Scientist: The target is a bacterial thioredoxin domain-containing protein.

Target sequence: MGGRPERKRDSTSGASAVRAFERLTEGDFHHRIARTAGIAVVLFTAPHCGACRRWRQLLPSVLDETVDALYEVDVSEATGVARYFEIFHLPTIYLYRDGRFHAELQCPPQAALIRAATRALLDAPAQDEPG

Starting nanobody sequence: EVQLVESGGGLVKPGGSLRLSCAASGRTISTYNMAWFRQAPGKEREFVSAIVFYGNTKYADSVKGRFTISRDNAKNSLYLQMNSLRAEDTAVYYCAAIRDGSGGFRVEDFDYWGQGTLVTVSS

Colleague: Every structure and every effect on binding described here comes from computation rather than experiment.

Scientist: With each chain numbered sequentially, the first step is p.Phe105Val in the binder's CDR3, where the phenylalanine rests against target Phe88. What happens?

Colleague: The substitution is predicted to be tolerated, with no clear gain, so the starting design remains the reference, our best so far. Valine still reaches Phe88. Elsewhere, contacts shuffle: for example, binder Ser102 gains a backbone hydrogen bond with target Leu90, while binder Thr31 leaves target His48. A smaller hydrophobic side chain seems sufficient here.

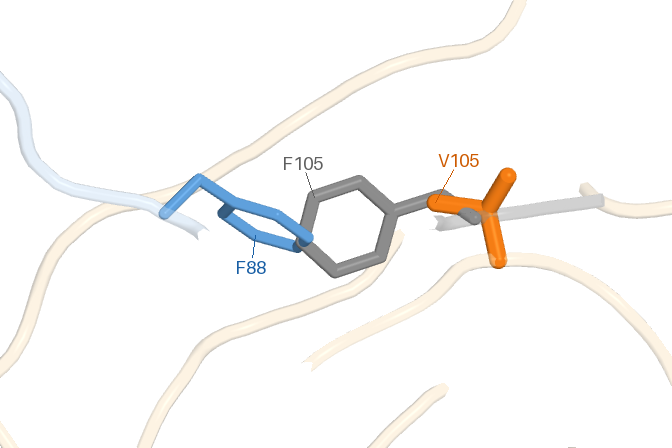
Binder p.Phe105Val beside target Phe88, with the old side chain gray, the new one orange and the target blue. In every panel, a dashed line is a polar contact in that particular model; the text counts only contacts that most of the models share.

Scientist: In CDR2, Tyr54 lies against target Val75, Ala82, Ile87 and Leu90, and hydrogen-bonds to the Ile87 backbone. How does p.Tyr54Asp fare?

Colleague: It is predicted to be severely damaging. The variant has no reliable placement on the target, so its contacts are unknown. A short, charged aspartate is probably a poor match for those nonpolar residues.

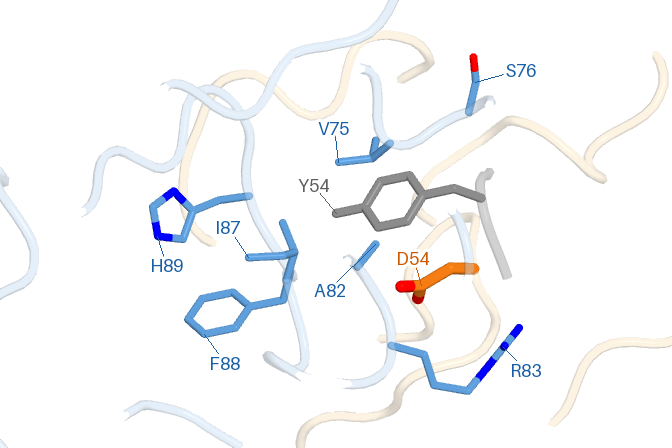
Binder p.Tyr54Asp with target residues including Val75, Ala82 and Ile87.

Scientist: And p.Tyr54Lys, replacing the same tyrosine in that nonpolar patch?

Colleague: Lysine is predicted to impair binding greatly, again leaving the pose uncertain. Since either charge fares badly, the site likely favors an uncharged ring with a hydroxyl that can reach the target backbone.

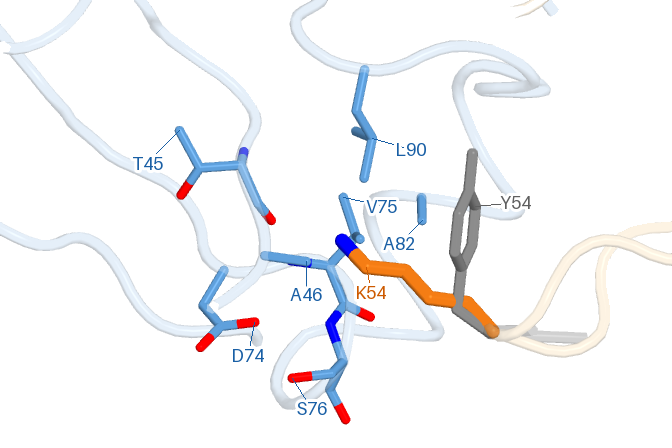
Binder p.Tyr54Lys laid onto the earlier design's pose, near target Val75, Ala82 and Leu90.

Scientist: Gly101 in CDR3 forms a backbone-to-backbone hydrogen bond with target Leu90. What does p.Gly101Ala do?

Colleague: It is predicted to improve binding, and this design becomes the reference. Ala101 makes its backbone bond with target His48 instead, and nestles against His48 and Cys49. Binder Ser102 now touches target Cys49 and Ala51 and bonds to the Ala51 backbone, although binder Phe53 loses target Leu90 and binder Asn56 loses target Phe88. The methyl group may both add packing and steady the loop in a shape that suits this stretch.

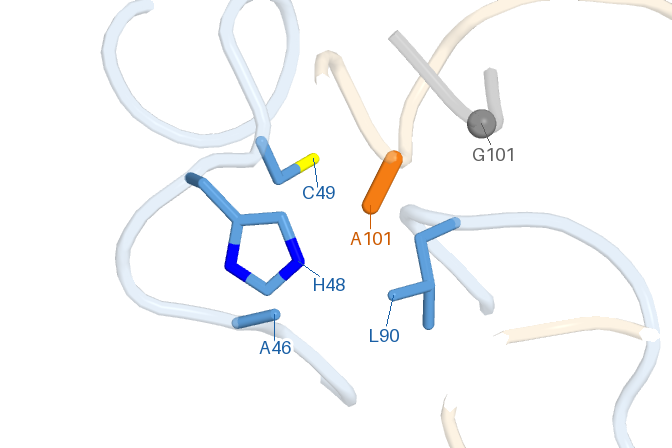
Binder p.Gly101Ala among target Ala46, His48, Cys49 and Leu90.

Scientist: Asn56 in CDR2 hydrogen-bonds to the target backbone at Ala82 and Ile87. What about p.Asn56Arg?

Colleague: This step is predicted to be highly damaging, and no dependable pose emerges. Asparagine's compact amide suits close bonding to a backbone, whereas arginine is probably too long to reproduce that geometry.

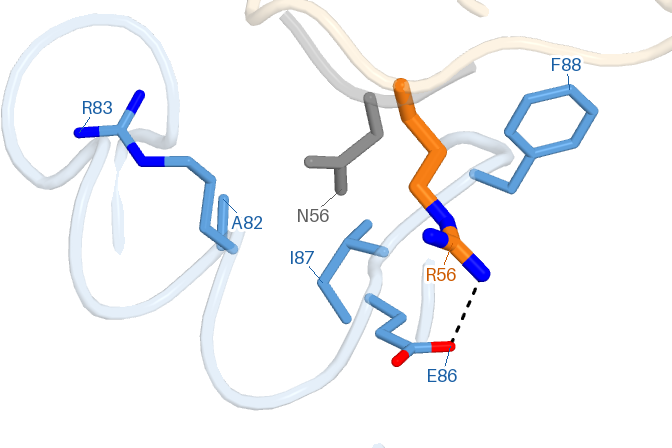
Binder p.Asn56Arg near target Ala82, Glu86 and Ile87.

Scientist: Next is p.Lys58Arg, at a CDR2 lysine that leans on target Phe88.

Colleague: That is predicted to be advantageous, so the reference now carries Arg58 along with Ala101. Arginine also leans on Phe88, and the unchanged contacts don't explain the gain. Its flat guanidinium group may simply sit better against an aromatic ring.

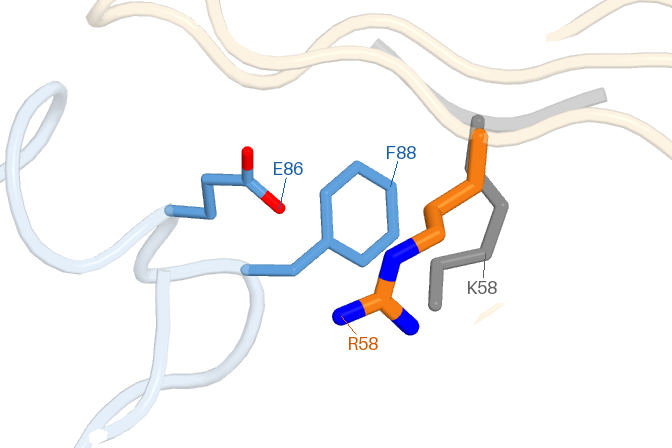
Binder p.Lys58Arg beside target Glu86 and Phe88.

Scientist: In this reference, CDR3 Asp100 hydrogen-bonds to the backbone of target Gly50. How does p.Asp100Pro compare?

Colleague: It is predicted to impair binding severely, and the binder cannot be placed with confidence. Proline's side chain cannot make that bond, and its ring might also distort the loop.

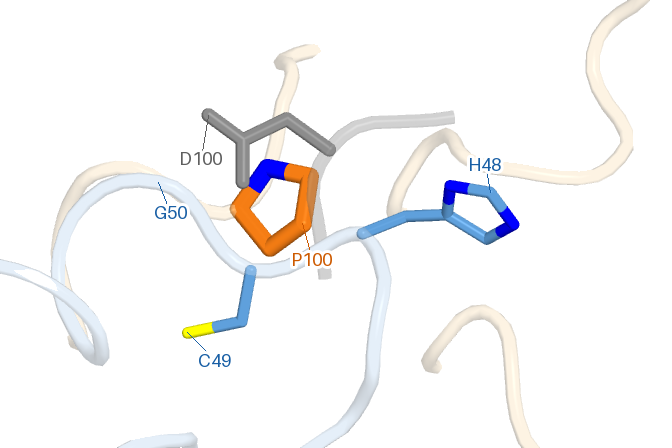
Binder p.Asp100Pro with target His48, Cys49 and Gly50.

Scientist: Glu108, also in CDR3, has no consistent contact with the target. What follows from p.Glu108Gly?

Colleague: The substitution is predicted to be neutral, and the reference keeps its glutamate. Glycine makes no lasting contact either, suggesting that this side chain contributes little to the interface.

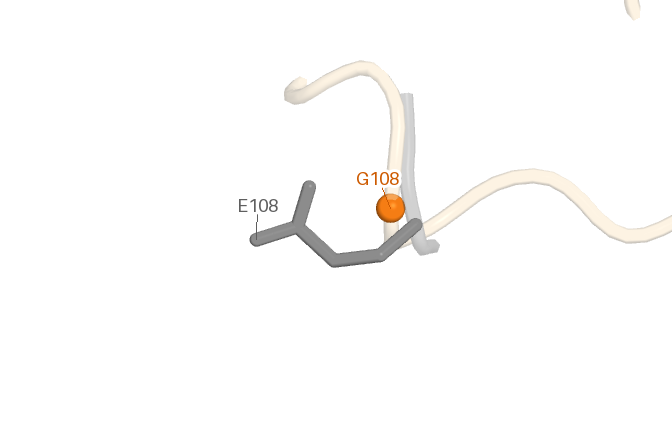
Binder p.Glu108Gly, with no target residue close enough to be drawn.

Scientist: Phe53 in CDR2 now sits against target Ala46, His48, Val75 and Ser76. What is the effect of p.Phe53Tyr?

Colleague: It is predicted to be strongly damaging. Of those partners, tyrosine retains only Ala46 and Ser76. Binder Thr31 loses its hold on target His48, and binder Ala101 stops packing there, although binder Arg99 gains a hydrogen bond to that histidine. The site may lack room for the hydroxyl, which would shift the ring and unsettle its neighbors.

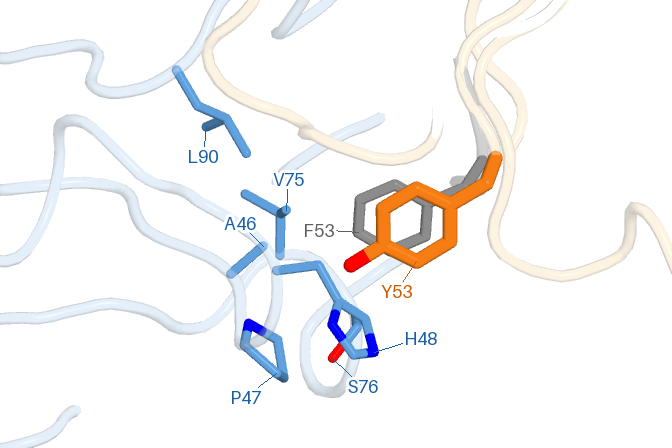
Binder p.Phe53Tyr amid target residues including Ala46, His48, Val75 and Ser76.

Scientist: Binder Asn56 still bonds to the target backbone at Ala82 and Ile87, and here also touches target Glu86. What about p.Asn56Ser?

Colleague: Serine is predicted to impair binding. It keeps the Ile87 bond but gives up Ala82 and Glu86. It seems too short to span the site, which, together with the arginine result, suggests that length matters as well as polarity.

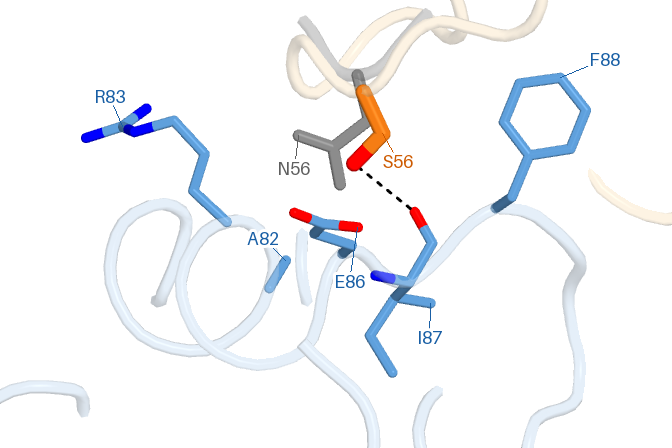
Binder p.Asn56Ser alongside target Ala82, Glu86 and Ile87.

Scientist: Arg99 in CDR3 lies against target His48. How does p.Arg99Gln turn out?

Colleague: Predicted binding is essentially unchanged, and the reference stands. Glutamine only grazes His48, so the arginine's charge and packing appear dispensable.

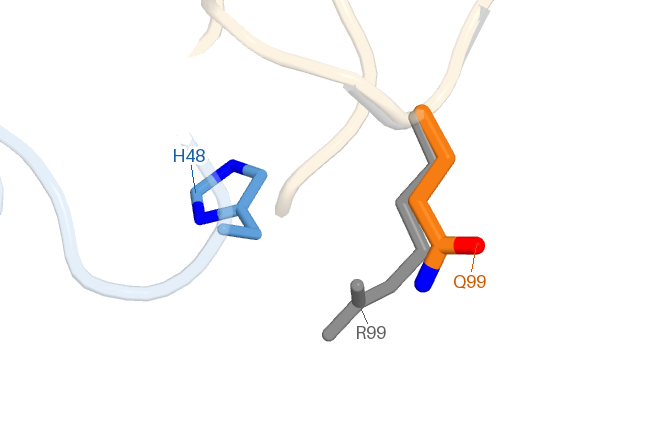
Binder p.Arg99Gln near target His48.

Scientist: In CDR1, Thr31 touches target His48 and hydrogen-bonds to it through its own backbone. What does p.Thr31Ser give?

Colleague: It is predicted to be tolerated, without displacing the reference. Serine preserves the bond and the packing. A backbone bond needs no particular side chain, and threonine's extra methyl apparently adds little.

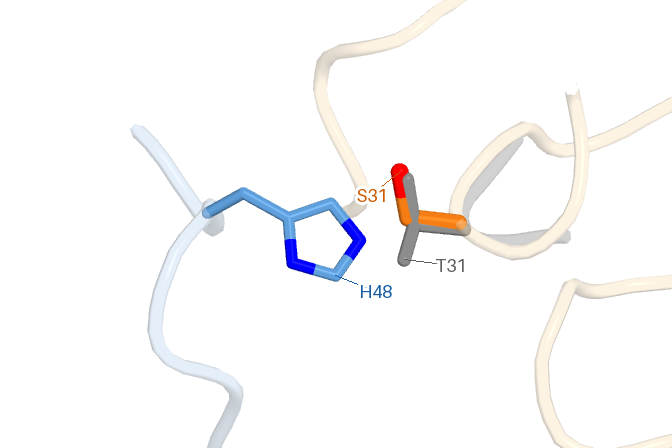
Binder p.Thr31Ser next to target His48.

Scientist: Take p.Asp100Lys, at the binder aspartate that bonds to the backbone of target Gly50.

Colleague: That substitution is predicted to be very damaging, with no trustworthy pose to inspect. Aspartate can accept a hydrogen bond from a backbone NH, and neither the lysine nor the proline side chain can. Losing that acceptor is a plausible shared cause, though lysine's length and reversed charge may contribute.

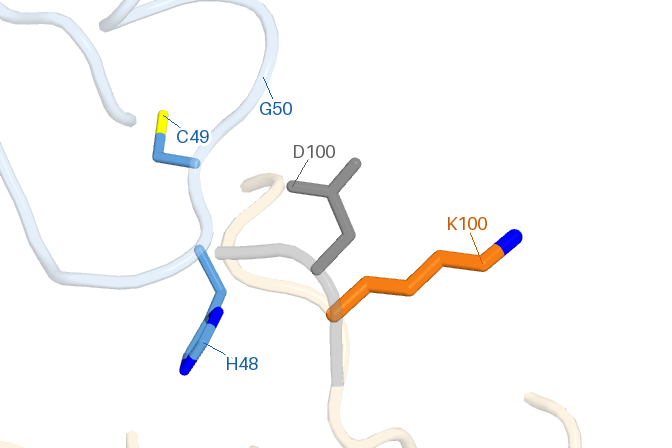
Binder p.Asp100Lys beside target His48, Cys49 and Gly50.

Scientist: Val52 in CDR2 contacts target Phe88. What happens with p.Val52Met?

Colleague: Methionine is predicted to impair binding substantially. It still meets Phe88, but its neighbors lose contacts: binder Phe53 with target Val75, binder Tyr54 with target Leu90, and binder Asn56 with target Glu86. The longer side chain may nudge CDR2 out of its close fit.

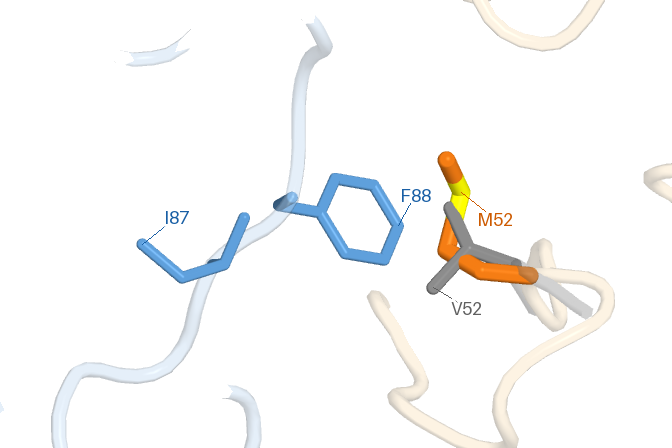
Binder p.Val52Met with target Ile87 and Phe88.

Scientist: Ala50, also in CDR2, just brushes target Phe88. How does p.Ala50Trp do?

Colleague: This step is predicted to be severely damaging. Tryptophan makes equally marginal contact with Phe88, so the contacts offer no explanation. One possibility is that its bulk crowds the binder's own loops.

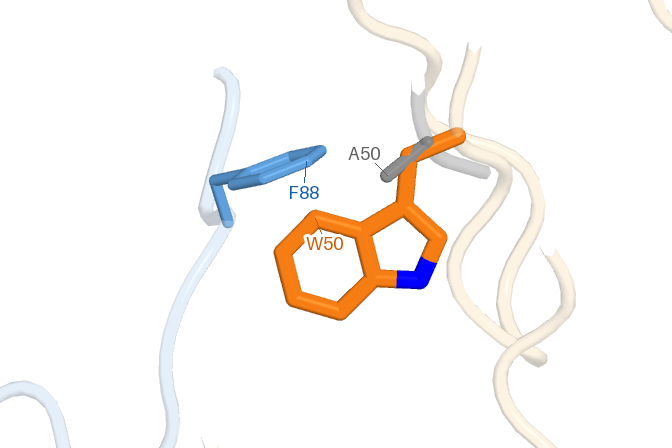
Binder p.Ala50Trp near target Phe88.

Scientist: And p.Phe53Gln, replacing the binder ring that sits against target Ala46, His48, Val75 and Ser76?

Colleague: It is predicted to impair binding greatly. Glutamine finds no stable contact, binder Thr31 lets go of target His48, and binder Tyr54 loses its bond to target Ile87. A new backbone bond between binder Ser102 and target Leu90 does not compensate. Taken with the tyrosine result, this suggests that a snug, nonpolar ring helps hold the surrounding contacts in place.

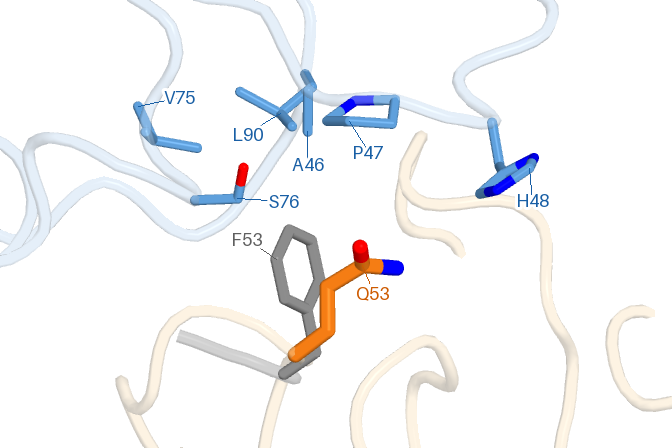
Binder p.Phe53Gln with target residues including Ala46, His48, Val75 and Ser76.

Scientist: Which design comes out best overall?

Colleague: The one carrying p.Lys58Arg and p.Gly101Ala. It is predicted to bind far better than the starting nanobody, and its interface is modelled with confidence.

Final sequence: EVQLVESGGGLVKPGGSLRLSCAASGRTISTYNMAWFRQAPGKEREFVSAIVFYGNTRYADSVKGRFTISRDNAKNSLYLQMNSLRAEDTAVYYCAAIRDASGGFRVEDFDYWGQGTLVTVSS

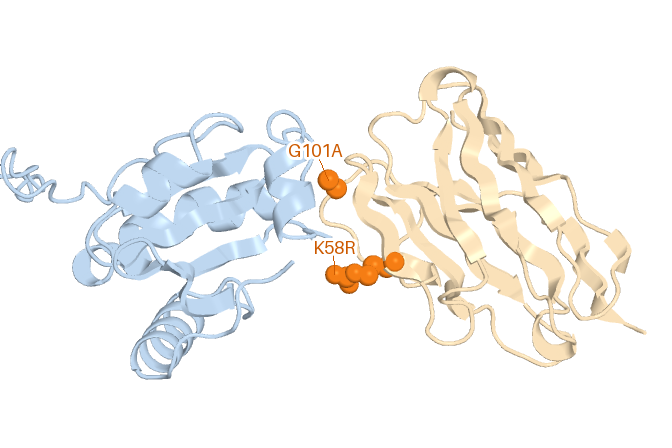
The whole final complex, with the target pale blue, the binder pale orange and the side chains that differ from the start as orange spheres.

Scientist: So what does this target want from a binder?

Colleague: The predictions favor a closely fitted CDR2. That means phenylalanine at binder position 53 against target Ala46, His48, Val75 and Ser76, tyrosine at 54 on the nonpolar patch around target Ile87, and asparagine at 56 bridging the target backbone at Ala82 and Ile87. Around target Phe88, they favor compact residues at binder positions 50 and 52, and arginine over lysine at 58.

In CDR3, they favor short side chains following the target from His48 to Ala51: aspartate at binder position 100 to bond to the backbone, alanine over glycine at 101, and Ser102 alongside, though that serine's own contribution is untested. Binder positions 31, 99, 105 and 108 each tolerate the smaller residue tried.

The predictions argue against a charge at binder position 54, added polarity at 53, a longer or shorter replacement at 56, extra bulk at 50 or 52, and losing the hydrogen-bond acceptor at 100.